The target is a PIN domain-containing protein from Bacillales: MDNHLNVQDAIFLDETALAALMNPEDPHYAKARSLFLDLHDLERNYITTNSIIFDLHEWLRNEYSYQQAEYFLNAIDKAVSKSKLALVSSGPELEGESRRLLMDRPELRFSLGEAFTAVTMSYYQVKRIFTFNRNFMMLANLDKDIRIIPSN

The starting design is a 64-residue minibinder: KLTKAERARRRAELERLRDEAYDAWQRAKRRLREEGGSEDDVQDALNVLFYFIFKVMNFVFSGE

The predicted pose of the binder on its target:
């Protein structure tokens, strides 16, 4: 089934990047806002997962308000409708590959969620990830062509 | 639909307003902690800041 994704040259947005963009108390807020606008100027498209969106909606509702979580969901829906953001849903294949990655490469010390991100990026051949999670530096051990944004 | 130049001006204006709202929120928090400010003032500034955070996100994600 065609998932309506055009993910060539896309940038994966993980939960730390999205949280930094939305949470003005996040230590990465200032850097995230600048980077996100730079990426927009390059006319990049984005990819993330449904589970990341679900977690962020719950977090905003709990930490700020139901209305702020609703605004977030509306922004995501608009990005999807304009084909600027692709949402990947979990399914048996990617979930199975994620668990296999944890079993085969325990030295990377990924969480299941981090493994799912890595497998999703591999499946869609996404080489760029916008993240403040330092564990993703280990992605270079899986694919030397991966680029972490910011590169620090 | 906006032209590239119009999009750039709109982006810059939204970014400026968001940055001003962020600074106002920081000032309100400092007043609450150090000068007897009010929690209502901090919340009001935060609401304005969130309004512009999501306006910038909508602008970026809409492709306008």
């Amino acid at each position: 089934m065609d998932n309506h994704l055009n993910v060539q040259d896309a940038i994966f947005l993980d939960e730390t990047a999205l949280a930094a963009l939305m949470n003005p108390e996040d230590p990465h807020y200032a850097k995230a806002r600048s980077l996100f606008l730079d990426l927009h100027d390059l006319e990049r498209n984005y990819i993330t997962t449904n589970s990341i969106i679900f977690d962020l909606h719950e977090w905003l509702r709990n930490e700020y308000s139901y209305q702020q979580a609703e605004y977030f969901l509306n922004a995501i829906d608009k990005a999807v409708s304009k084909s600027k953001l692709a949402l990947v849903s979990s399914g048996p294949e990617l979930e199975g590959e994620s668990r296999r990655l944890l079993m085969d490469r325990p030295e990377l010390r990924f969480s299941l969620g981090e493994a799912f991100t890595a497998v999703t990026m591999s499946y869609y051949q996404v080489k760029r990830i916008f993240t403040f999670n330092r564990n993703f530096m280990m992605l270079a051990n899986l694919d030397k062509d991966i680029r972490i944004i910011p590169s620090n | 639909k906006l032209t590239k130049a119009e999009r750039a001006r709109r982006r810059a204006e939204l970014e400026r307003l968001r940055d001003e709202a962020y600074d106002a929120w920081q000032r309100a928090k400092r007043r609450l902690r150090e000068e007897g400010g009010s929690e209502d003032d901090v919340q009001d500034a935060l609401n304005v800041l969130f309004y512009f955070i999501f306006k910038v996100m909508n602008f970026v994600f809409s492709g306008e």

The site is largely helical, with a hydrophobic stretch around target M22, F36 and Y71 and charged residues at its edges. Binder helix 2 covers it with F50, F54, M57 and F61, while helix 1 runs past target P24, R33, L37 and D41. All structures and outcomes here are computed predictions, untested by experiment. Each mutant is compared with the template, the best design so far, and every swap is in the binder.

## Mutant 1

How is predicted binding affected by K29R+L49I+S62P?

Very negatively. In the template, K29 grazes target E25, L49 rests on target P24 and S62 meets target K78. The mutant cannot be placed reliably. Proline may distort the end of helix 2, but no swap can be singled out.

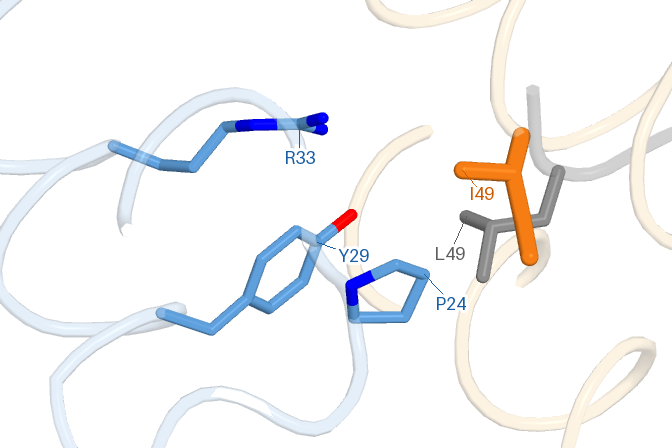
L49I near target P24, Y29 and R33, with the old side chain gray, the new one orange and target residues blue. The close-ups each come from a single predicted structure, whose polar contacts are dashed; a bond that most other predictions lack is treated as absent in the text.

## Mutant 2

What does K4E+V60H+F61H do to affinity?

Predicted affinity decreases. K4 only skims target E43, but V60 lies against target F36 and H40, and F61 nestles among target L13, F36, Y46 and A79. Polar histidines probably suit this greasy patch poorly, though the mutant's position is uncertain.

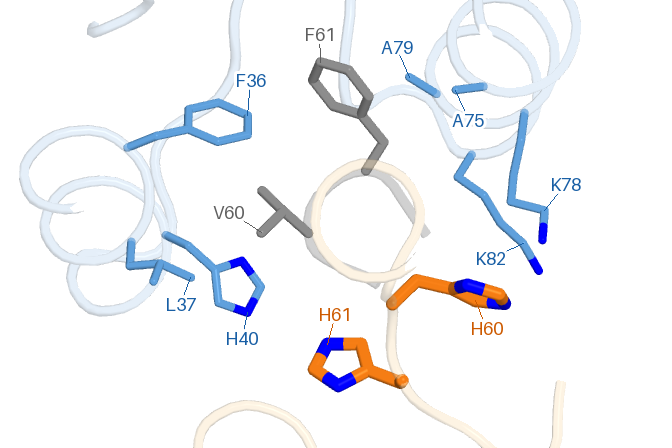
F61H and V60H overlaid on the template's pose, near target F36, H40 and A79.

## Mutant 3

Is G63D harmful or helpful?

Neither, by prediction. The glycine, in the binder's tail, has no stable partner. Aspartate brushes target H40, and binder E64 gains a salt bridge to target K78, with no evident benefit.

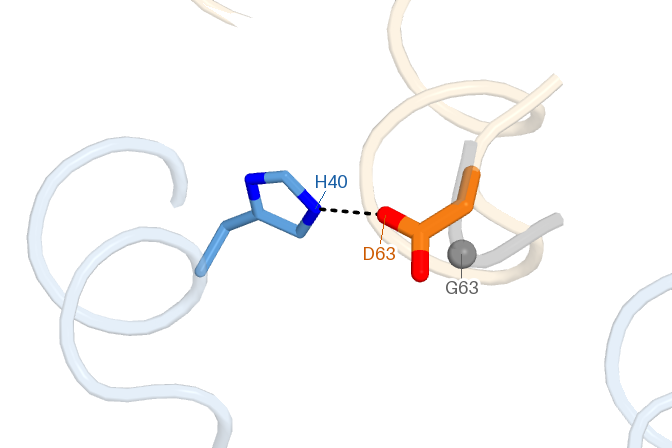
G63D beside target H40.

## Mutant 4

How does modelled binding respond to R11V?

It doesn't, really. Valine gives up helix 1's salt bridge to target D41 but still touches target L37. The charge may be dispensable, or new contacts along helix 2 may compensate.

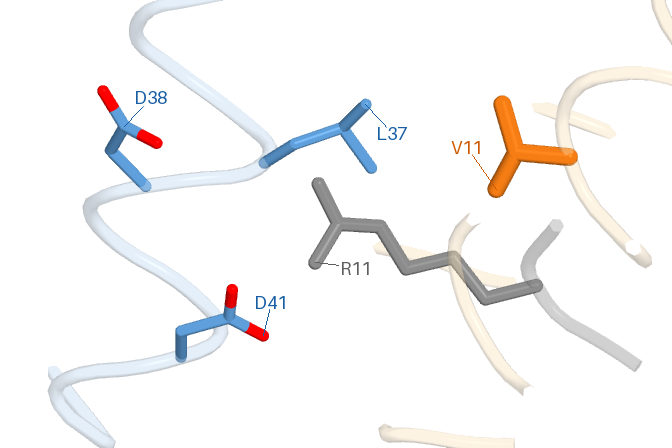
R11V with target L37, D38 and D41.

## Mutant 5

What effect does R18K+D19N+F50Y have on affinity?

No discernible effect is predicted. K18 keeps a positive charge near target R33, whose salt bridge passes from binder D19 to E15. Y50 packs more widely and hydrogen-bonds to the backbone of target M22. Gains and losses could be cancelling.

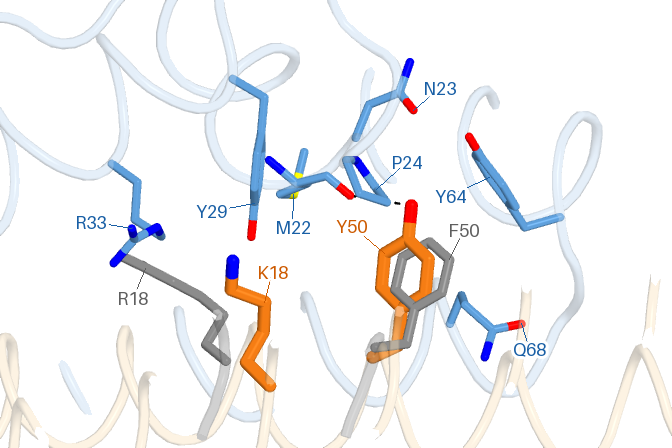
F50Y and R18K with target M22, R33, Y64 and Q68.

## Mutant 6

Does W25F+L49G+V56H help or harm?

It harms predicted binding, and no dependable pose emerges. In the template, W25 and L49 both press on target P24, while V56 grazes target L37. Shrinking the first two may uncover that proline, and glycine can loosen a helix, but the swaps are not tested separately.

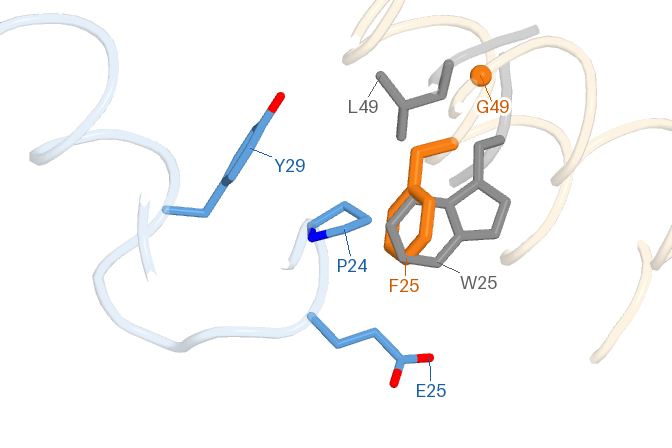
W25F and L49G overlaid on the template's pose, near target P24, E25 and Y29.

## Mutant 7

How is binding affected by W25V+F54Y+F61D?

It is predicted to suffer greatly. All three original rings touch the target: W25 at P24 and E25, F54 at M22, Y71 and F72, and F61 in the pocket by F36. Burying aspartate there is plausibly costly, although the mutant's contacts cannot be trusted.

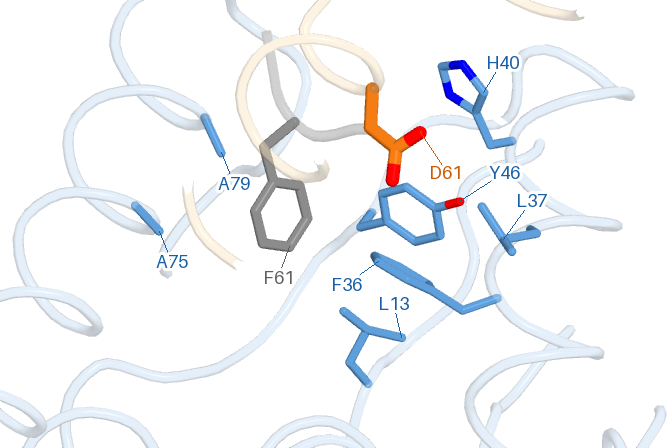
F61D overlaid on the template's pose, among target L13, F36, Y46 and A79.

## Mutant 8

What does F50Y alone do to affinity?

Computed affinity stays about the same. Tyrosine retains target Y64 and Q68 and adds packing and a backbone hydrogen bond at target M22. That bond may merely repay the cost of taking the hydroxyl out of water.

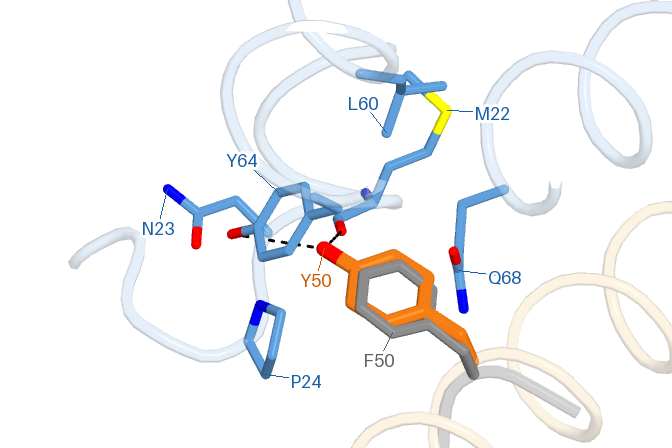
F50Y with target M22, P24, Y64 and Q68.

## Mutant 9

Is D19N alone harmful or helpful?

Helpful, the prediction suggests, and this mutant becomes the template. Position 19, in helix 1, loses its salt bridge to target R33 and finds no steady replacement. Elsewhere, binder W25, L46 and M57 reach target Y64, Q68 and A75, respectively. A subtle resettling may matter, since the local contacts do not explain the gain.

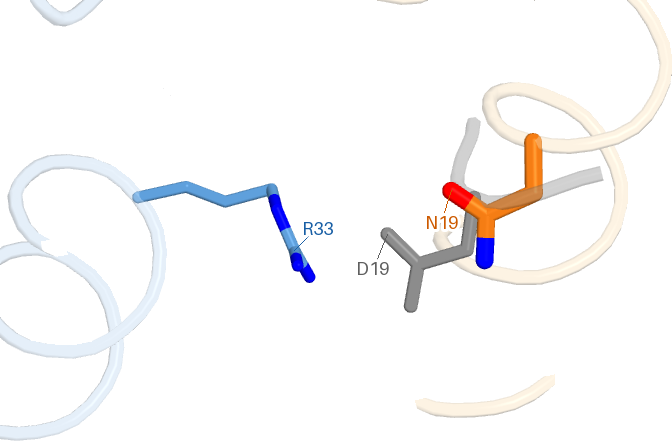
D19N beside target R33.

## Mutant 10

How is predicted binding affected by L46N?

Negatively. This helix 2 leucine lies against target Y64 and Q68. Asparagine keeps only the former, and binder W25 loses touch with target Y64. A nonpolar side chain seems to cover this edge better.

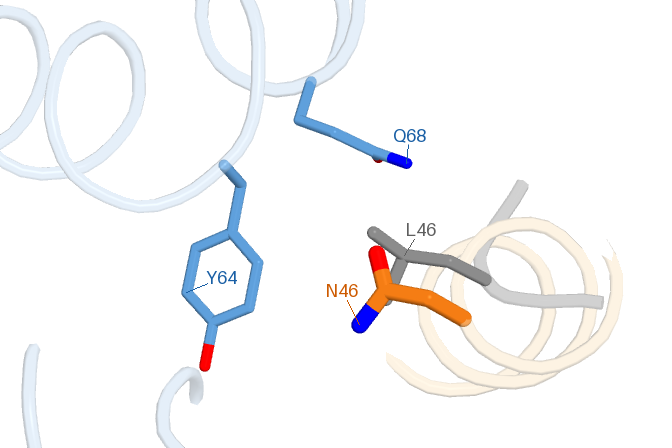
L46N with target Y64 and Q68.

## Mutant 11

What effect does R18T have on affinity?

Predicted affinity increases greatly, and R18T joins D19N in the template. Arginine hydrogen-bonds to target Y29 but sits close to the positive target R33. Threonine touches that residue without repulsion, and binder N19 now hydrogen-bonds to it, while binder Y22 and I53 settle onto target Y29. Charge relief is a likely cause, consistent with the lack of gain in the mutant carrying lysine here.

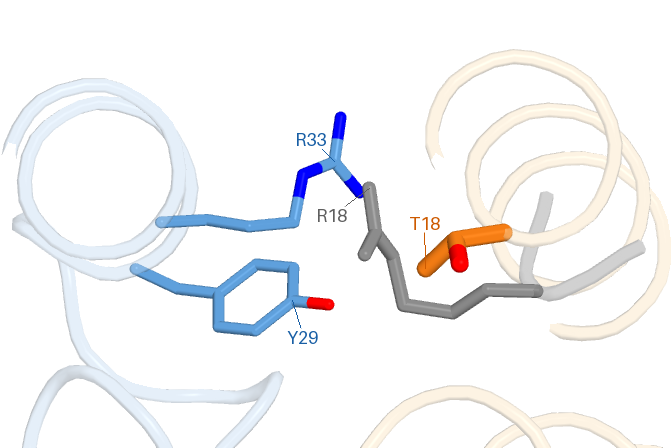
R18T with target Y29 and R33.

## Mutant 12

Is R11M+K29Q+F61W harmful or helpful?

Very harmful, as modelled. M11 forfeits salt bridges to target D38 and D41 and a hydrogen bond to the backbone of target L37. Position 29 remains marginal. W61 loses target L13 and L18 and meets target A75, I76 and K84, suggesting it is too bulky to sit as phenylalanine does. The blame may be shared.

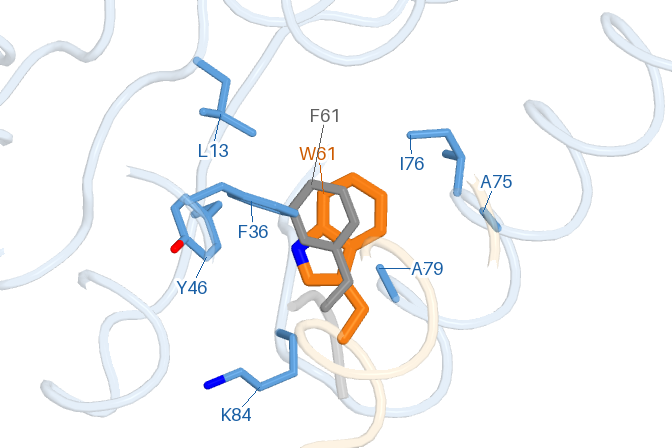
F61W among target L13, F36, Y46, I76 and K84.

## Mutant 13

How does binding respond to the reversal N19D?

Hardly at all, by prediction, so N19 stays. Its hydrogen bond to target R33 becomes a salt bridge. With T18 present, either residue serves, so asparagine's earlier advantage appears to depend on context.

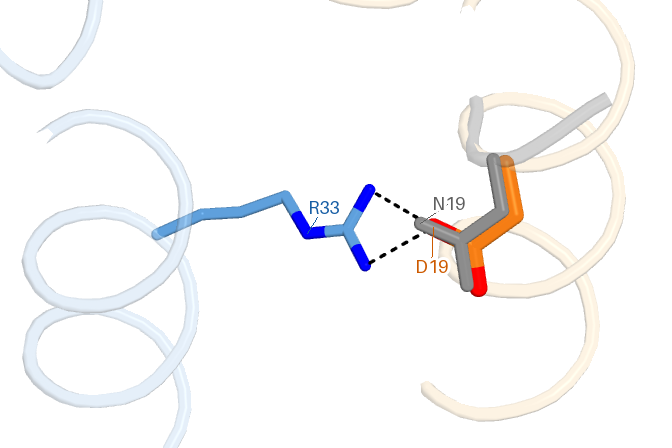
N19D beside target R33.

## Mutant 14

What does R16A do to affinity?

No noticeable change is expected. Neither arginine nor alanine holds a contact with the target from this helix 1 position, so there is probably little to lose.

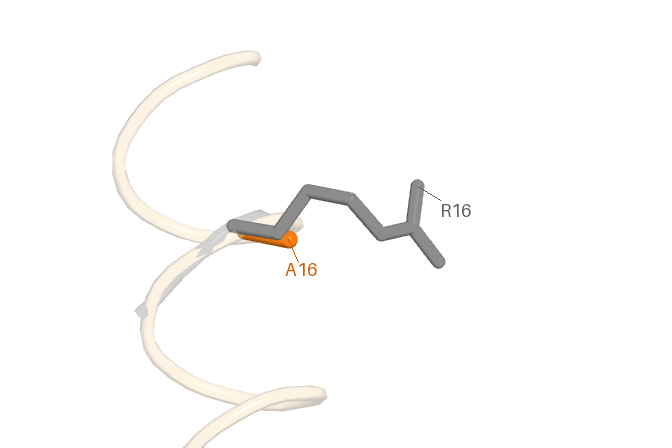
R16A, with no target residue near enough to draw.

## Mutant 15

Does F50M+S62T+G63D help or harm?

It helps predicted binding, and all three swaps enter the template. M50 keeps target P24 and Y64 but releases target Q68. T62, where serine had only glancing contacts, lies against target A75 and K78 and makes a backbone hydrogen bond to target K82. D63 hydrogen-bonds to target H40. Firmer anchoring of the tail may contribute, but G63D alone was neutral on an earlier template, and credit belongs to the set.

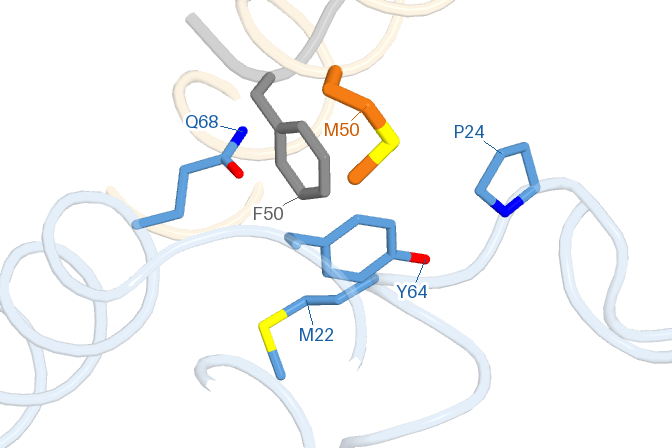
F50M with target M22, P24, Y64 and Q68.

## Mutant 16

How is modelled binding affected by R7Y?

Very negatively. R7, early in helix 1, leans on target H40 and forms a salt bridge with target E43. Tyrosine trades that bridge for hydrogen bonds to target D41 and the backbone of target L37, while binder M57 and N58 lose target Y71. This acidic edge seems to prefer a positive charge at position 7.

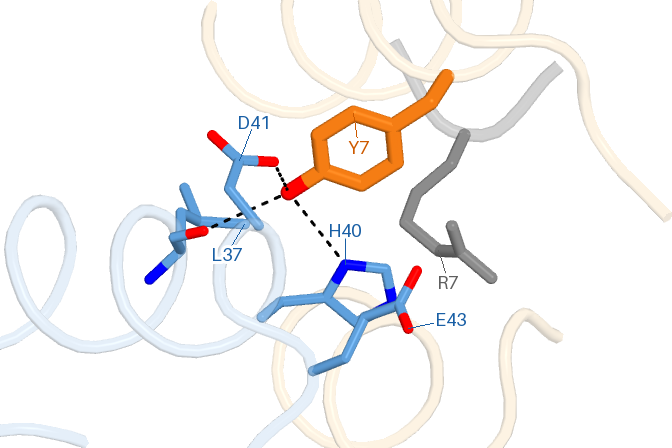
R7Y with target L37, H40, D41 and E43.

## The design and its lessons

The best design is mutant 15, carrying R18T+D19N+F50M+S62T+G63D and predicted to bind far better than the start: KLTKAERARRRAELERLTNEAYDAWQRAKRRLREEGGSEDDVQDALNVLMYFIFKVMNFVFTDE

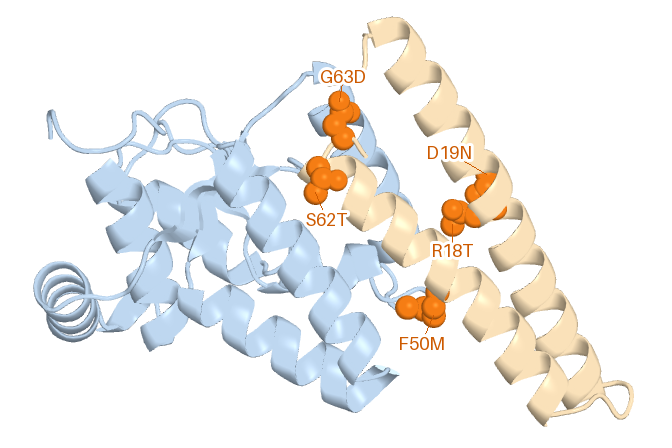
The final complex, with the target pale blue, the binder pale orange and side chains changed from the start as orange spheres.

The predictions favor a hydrophobic face on helix 2: I53, F54 and M57 over target M22, and phenylalanine at 61 in the pocket formed by target L13, L18, Y46 and A79. Binder Y22, W25, L49 and M50 surround target P24, and leucine beats asparagine at 46.

Around this core, they favor arginine at 7 facing target E43, a small neutral residue at 18 near target R33, and asparagine or aspartate at 19. In combination with M50, they also favor T62 and D63 reaching target K82 and H40.

They argue against a positive charge at 18 and, more tentatively because the swaps came in groups, against replacing F61, shrinking W25 or L49, or putting proline at 62. An extra hydrogen bond or salt bridge does not by itself ensure better predicted binding.